# Mutating a minibinder against a Halobacteriales NYN domain protein

A methionine at the end of a helix, followed directly by two acidic loop residues, marked one edge of the binding site on the target, an NYN domain-containing protein from Halobacteriales. The rest of the site was largely helical.

The target sequence, possibly one domain of the full protein: MLDRRQMVFIDGQNIFYSAKDYFGEEVRIDLPRLIDHFAIGDLKETYFFDSHLRDQDKSGFYNFLRENGFVVESSTTRYRDHGPEAVGIDVGISTEMVGRAHMDEYDEALLYSADTDFIPAMEHVQEHVGKDVAVVQFEDDVRERMEDAADRFITLDDEVEDFVYDFPER

The starting design, an 85-residue minibinder: NSLVEKVKEKIENVPEKDDTIKKMKAILIYYLEKSEDYIKSGKISKEKYKKLADGIKSLFKVYFPEEYDDIKEAADKLEKLFDNQ

Here is the predicted structure of the unmutated complex.
Amino acid sequence: MLDRRQMVFIDGQNIFYSAKDYFGEEVRIDLPRLIDHFAIGDLKETYFFDSHLRDQDKSGFYNFLRENGFVVESSTTRYRDHGPEAVGIDVGISTEMVGRAHMDEYDEALLYSADTDFIPAMEHVQEHVGKDVAVVQFEDDVRERMEDAADRFITLDDEVEDFVYDFPER
Amino acid sequence: NSLVEKVKEKIENVPEKDDTIKKMKAILIYYLEKSEDYIKSGKISKEKYKKLADGIKSLFKVYFPEEYDDIKEAADKLEKLFDNQ
Repeated sequence: MLDRRQMVFIDGQNIFYSAKDYFGEEVRIDLPRLIDHFAIGDLKETYFFDSHLRDQDKSGFYNFLRENGFVVESSTTRYRDHGPEAVGIDVGISTEMVGRAHMDEYDEALLYSADTDFIPAMEHVQEHVGKDVAVVQFEDDVRERMEDAADRFITLDDEVEDFVYDFPER
Repeated sequence: NSLVEKVKEKIENVPEKDDTIKKMKAILIYYLEKSEDYIKSGKISKEKYKKLADGIKSLFKVYFPEEYDDIKEAADKLEKLFDNQ
């Protein structure tokens, strides 16, 4: 178990939106510490996917993540401007998760998202490549369909509070 | 007509009978675009490119078996171009 190869795939908007709902306000999460807390095996790579609005500059945050070993995929307007299909971040994450599984680069993916649009990619990884997919998210944001699709569910509830800046201790 | 554009067109013409097929079409199109970028950039090793190509073929064989022979031929041609660098 501790020698299992793990890869982390973070849906930035999904996780920060869920955290905002959980705390009742926008919070700053120490992602490097949070990831290290839950990736108890042999962590091979951490991917952070985000899209930025045309009037947002997140380069400082992205550089901080890169300095901490994250592979940051900040999408262009293509991910945000393409219609109701939501081919943006979820397609990017799904592609890397499937591709890295086929390249045999991990034994378990830790998916930081509850978006059920990931289920086809999760099922492909599980059923056709033979790798595990864990979902990491708040309990209230995980639908039954997503929980059923995951090999295991890691709840952020309570534990995430230790990794937010300037928040009272639990 | 680039080979990649021909493959993308063939994928787009597959009927979307359910959400799984719809998602897999999007993944395959993005995967082809990413592979093309990797080849142009030179940032991927020959070994990793071959594993990516095998993953693409596996997706087609599972989800688009009727289109697989055409797609396999195109993917093999792309691999040959990379091998001849």

All structures and binding effects described here were predicted by computation, and none was measured. The binder's helix 2 lay against target residues including V91, S94, T95 and P120, while its helix 3 met that methionine, M103, along with the target's E105, H124 and H128. Each round mutated the running best and was compared with it.

Round 1. Y30F removed the hydroxyl from a helix 2 tyrosine that rested against target V91, G92 and T95. The predicted effect on the binder's hold was a loosening, so the starting design stayed. The variant could not be placed reliably on the target, and the tyrosine's contacts did not explain why so small a change mattered.

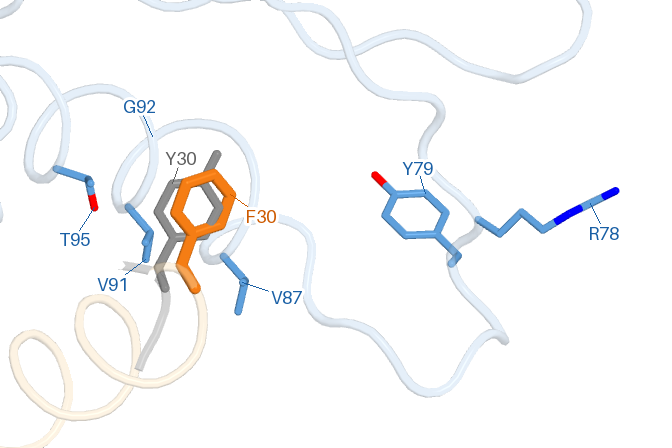
Y30F, with the old side chain in gray, the new one in orange and target residues, including V91, G92 and T95, in blue. The close-ups each come from a single predicted structure, whose polar contacts are dashed; some don't hold up in repeat predictions, and the text doesn't count them.

Round 2. Y31L replaced the next tyrosine on helix 2, which touched target T95. The computed call was that binding went up sharply, and this became the running best. Leucine kept the T95 contact, and binder I27 now reached target V98. The smaller aliphatic side chain may have let the two helices fit together more snugly.

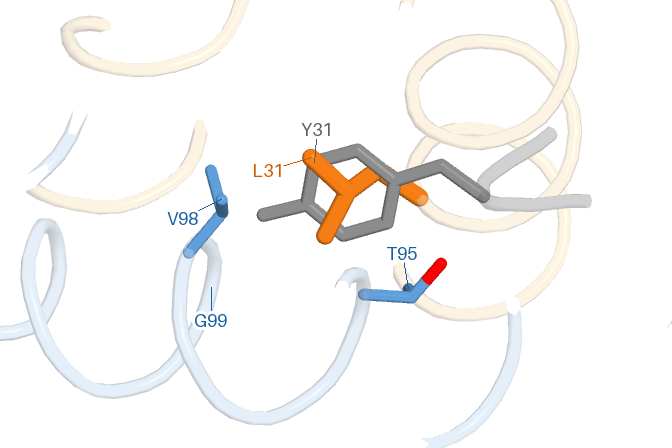
Y31L beside target T95, V98 and G99.

Round 3. K51Y changed a helix 3 lysine that lay against target M103 and formed a salt bridge with D104. The variant probably bound far less strongly, by prediction, and was dropped. Tyrosine touched D104 but could not pair with its charge. Binder Y38 gained target M103, while binder M24, K48 and L52 lost their packing against P120, E105 and M103, respectively. Trading a charge pair for a bulky ring seemed to disturb much of the interface.

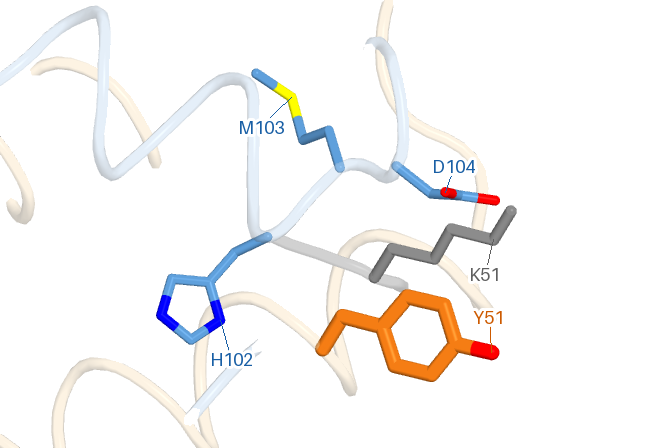
K51Y beside target H102, M103 and D104.

Round 4. I27M altered a helix 2 isoleucine seated against target S94 and V98. The modelled hold became much looser, and isoleucine stayed. Methionine met target V91, S94 and T95, and the binder shifted. It gained packing elsewhere but lost the K34 salt bridge to target E96, the Y38 hydrogen bond to target R100 and the K48 packing against target E105. The longer, unbranched chain probably fitted this spot poorly.

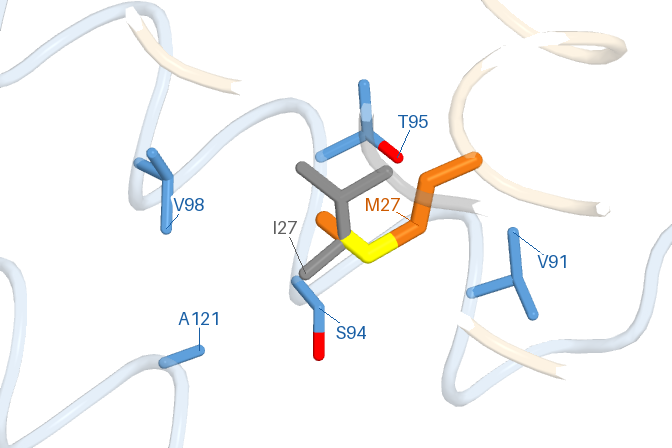
I27M among target V91, S94, T95, V98 and A121.

Round 5. Y30R put arginine in place of the tyrosine, which by now contacted target V87 and T95. Predicted binding went far down, and the mutation was discarded. No dependable bound arrangement emerged. A positive charge may have been hard to accommodate beside the target's valines.

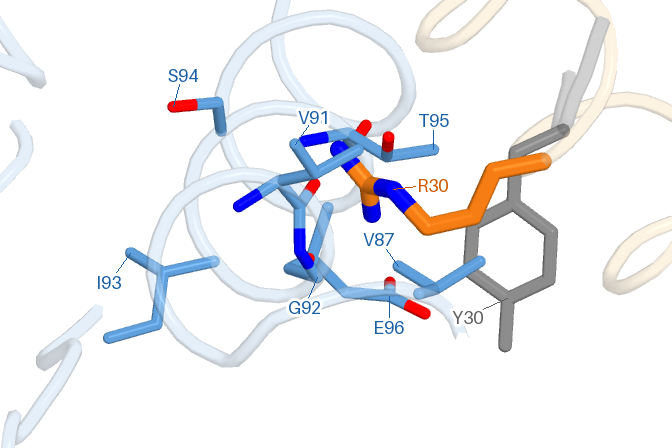
Y30R, laid onto the earlier design's pose, near target V87, V91 and T95.

Round 6. I27A shortened the isoleucine touching target S94 and V98 to a methyl side chain. This variant was expected to bind far less strongly and was set aside. Its position on the target was uncertain. Alanine was presumably too small to fill the space between the helices.

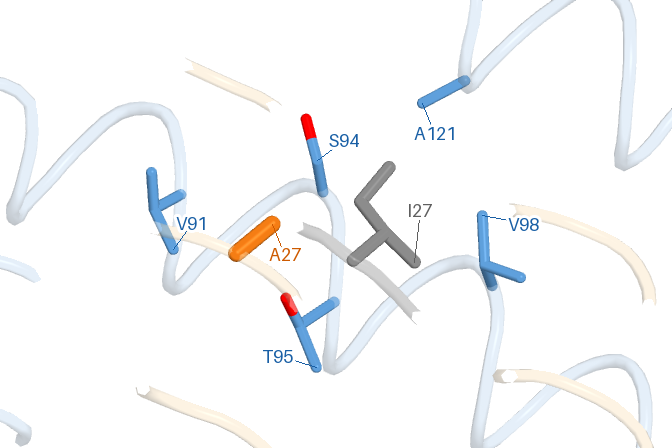
I27A facing target V91, S94, T95 and V98.

Round 7. K23L replaced a helix 2 lysine that formed a salt bridge with target D90 and leaned on P120. The predicted hold tightened, giving a new running best. Leucine contacted target V91 and P120, while binder T20 gained P120 and binder I27 gained T95. Nonpolar packing apparently outweighed the lost salt bridge, which is plausible because exposed charges already interact well with water.

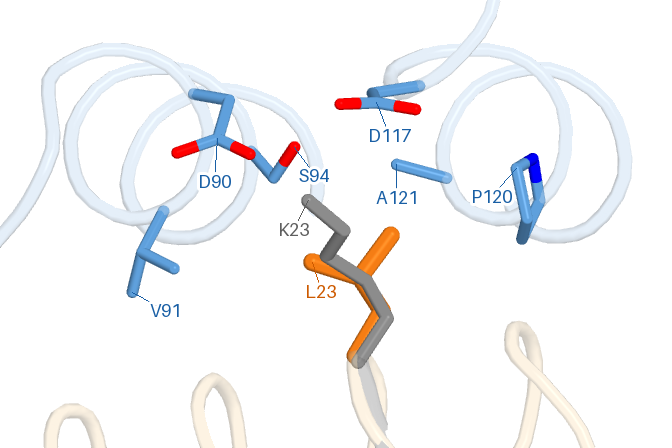
K23L near target D90, V91 and P120.

Round 8. T20K+L23F+L31V+Y38E changed four helix 2 residues. T20 had touched target P120, L23 had met V91 and P120, L31 had met T95, and Y38 had hydrogen-bonded to target R100. The call was a steep fall in predicted binding, so none was kept. The variant had no trustworthy placement. Crowding near P120 or loss of the hydrogen bond could have contributed, but no single mutation could be blamed.

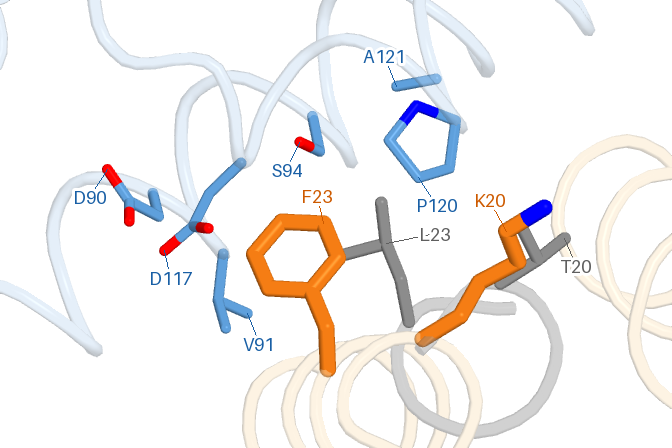
L23F and T20K near target V91, D117 and P120.

Round 9. I44V trimmed a binder loop residue that only grazed target M103. The variant was predicted to bind less strongly, and the running best stood. Valine made no lasting target contact, binder Y38 gained M103, and binder Y30 lost target V91. These scattered changes offered no clear explanation.

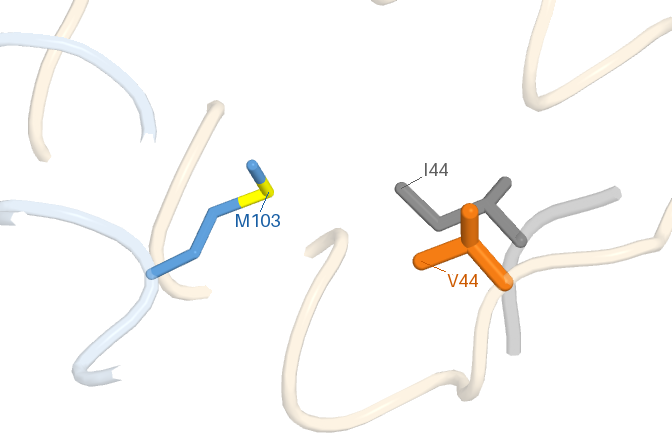
I44V beside target M103.

Round 10. K48V replaced a helix 3 lysine that lay along target E105 and formed a salt bridge with it. The computed hold was looser, so lysine remained. Valine touched target M103 instead. At this acidic loop, a small nonpolar contact apparently could not repay the loss of a charge pair, in contrast to the trade at binder position 23.

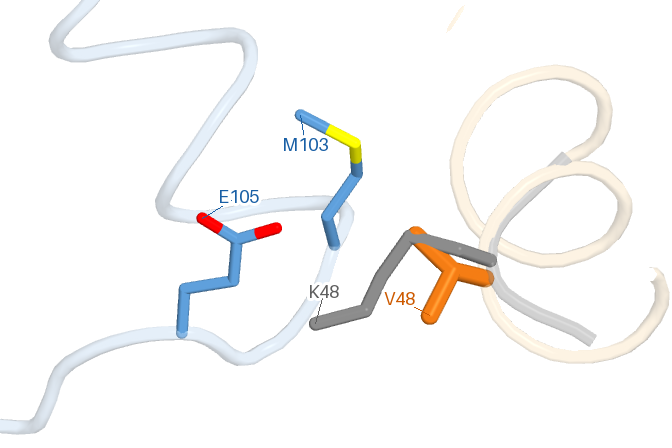
K48V beside target M103 and E105.

Round 11. L28S+Y30G+S58V+K77E spanned three binder helices. Y30 had rested on target V87 and V91, and S58 on helix 3 had brushed target H102, while L28 on helix 2 and K77 on helix 4 had no stable target contact. Predicted binding went up, and all four mutations entered the running best. V58 settled against H102, G30 only skimmed target T95, and S28 and E77 stayed out of steady contact. Better packing at H102 or removal of the bulky ring may have helped, but neither was tested alone.

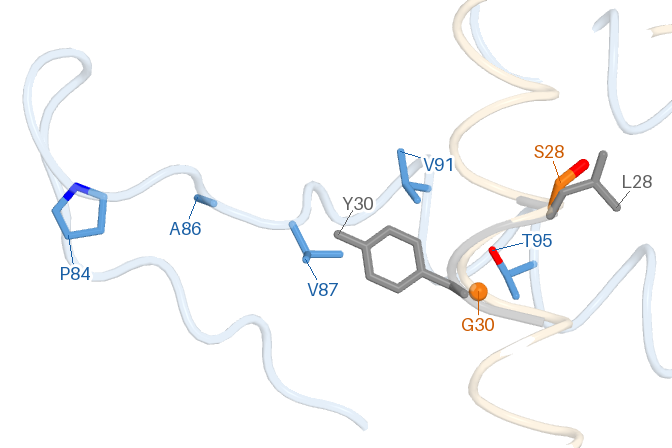
Y30G and L28S with target V87, V91 and T95.

Round 12. I27A was tried on the new running best, where the isoleucine contacted target S94, T95 and V98. The variant was again expected to bind far less strongly and was rejected. Alanine made only glancing contact with target V91 and T95, and binder K51 lost its packing against target D104. The same result in two backgrounds suggested that this position needed nonpolar bulk.

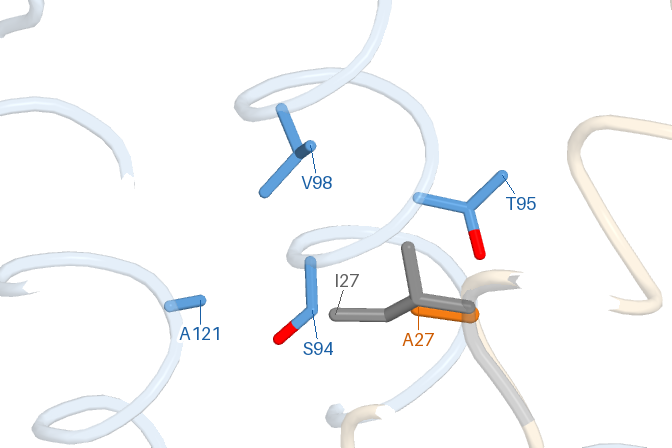
I27A facing target S94, T95, V98 and A121.

Round 13. A26V+Y38E+K51L+G55N altered both contact helices. On helix 2, A26 had touched target V91 and Y38 had hydrogen-bonded to R100. On helix 3, K51 had engaged target M103 and D104, and G55 had just reached H102. The predicted hold was far looser, and the set was dropped. No reliable complex was obtained. Losing the D104 salt bridge would fit round 3, although any of the other mutations could have shared the blame.

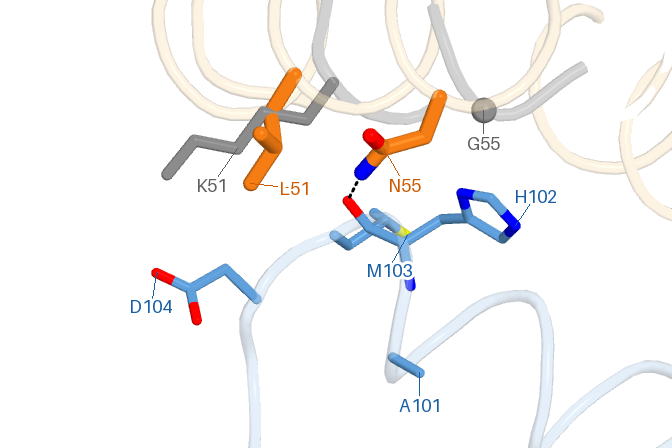
K51L and G55N near target H102, M103 and D104.

Round 14. I27R introduced arginine where isoleucine met target S94, T95 and V98. Computed binding went down sharply, leaving the running best unchanged. The variant found no convincing seat on the target. Burying a long, charged side chain against this uncharged patch was probably costly.

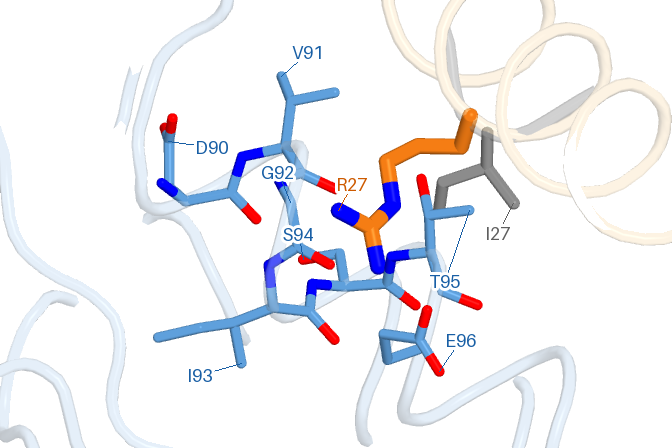
I27R, laid onto the earlier design's pose, near target V91, S94 and T95.

Round 15. I27N+K51R+G55M+V62D changed the same isoleucine together with three helix 3 residues. K51 had paired with target D104 and touched M103, G55 had lightly met H102, and V62 had rested on target H128. The variant was predicted to bind far less strongly and was not kept. How it would sit remained unresolved. Polar groups at the nonpolar positions 27 and 62 were plausible causes, but the four effects could not be separated.

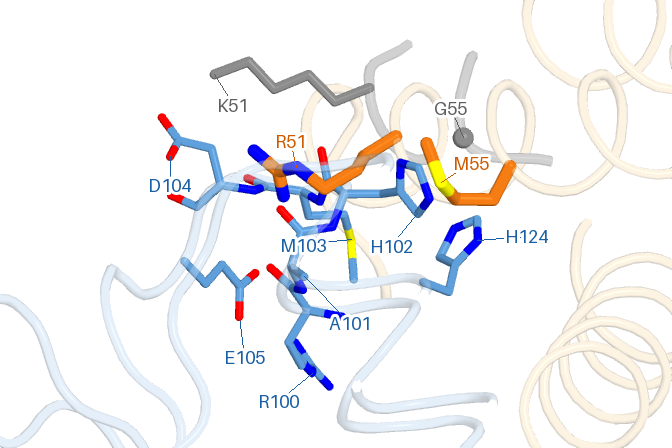
K51R and G55M, laid onto the earlier design's pose, near target H102, M103 and D104.

The best design overall came from round 11 and carried K23L+L28S+Y30G+Y31L+S58V+K77E. It was predicted to bind far better than the start, and its interface was modelled with confidence.

Its sequence: NSLVEKVKEKIENVPEKDDTIKLMKAISIGLLEKSEDYIKSGKISKEKYKKLADGIKVLFKVYFPEEYDDIKEAADELEKLFDNQ

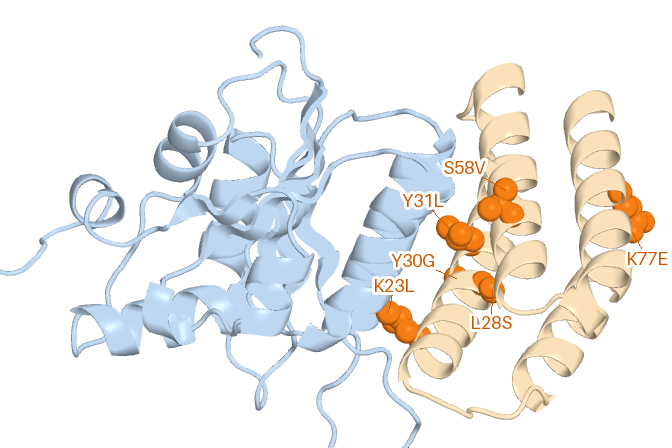
The final complex, with the target in pale blue, the binder in pale orange and the side chains that differ from the start as orange spheres.

Against this target, the predictions favored medium-sized aliphatic side chains along binder helix 2: leucine at 23 against target S94 and P120, isoleucine at 27 against S94, T95 and V98, and leucine at 31 against T95. Position 27 accepted none of the replacements tried, with alanine, methionine and arginine each faring far worse on its own. At position 30, phenylalanine and arginine were disfavored, while glycine was accepted as part of a combination.

Around that core, the predictions favored keeping binder K48 and K51 opposite the target's acidic E105 and D104. The best design also paired binder K34 with target E96 and binder Y38 with target R100, and set binder L52 against M103, V58 against H102, L59 and Y63 against H124, and V62 against H128, though none of these was tested alone. The changes to avoid were shrinking, lengthening or charging the side chain at 27, shortening I44, and trading the lysines at the acidic loop for uncharged residues.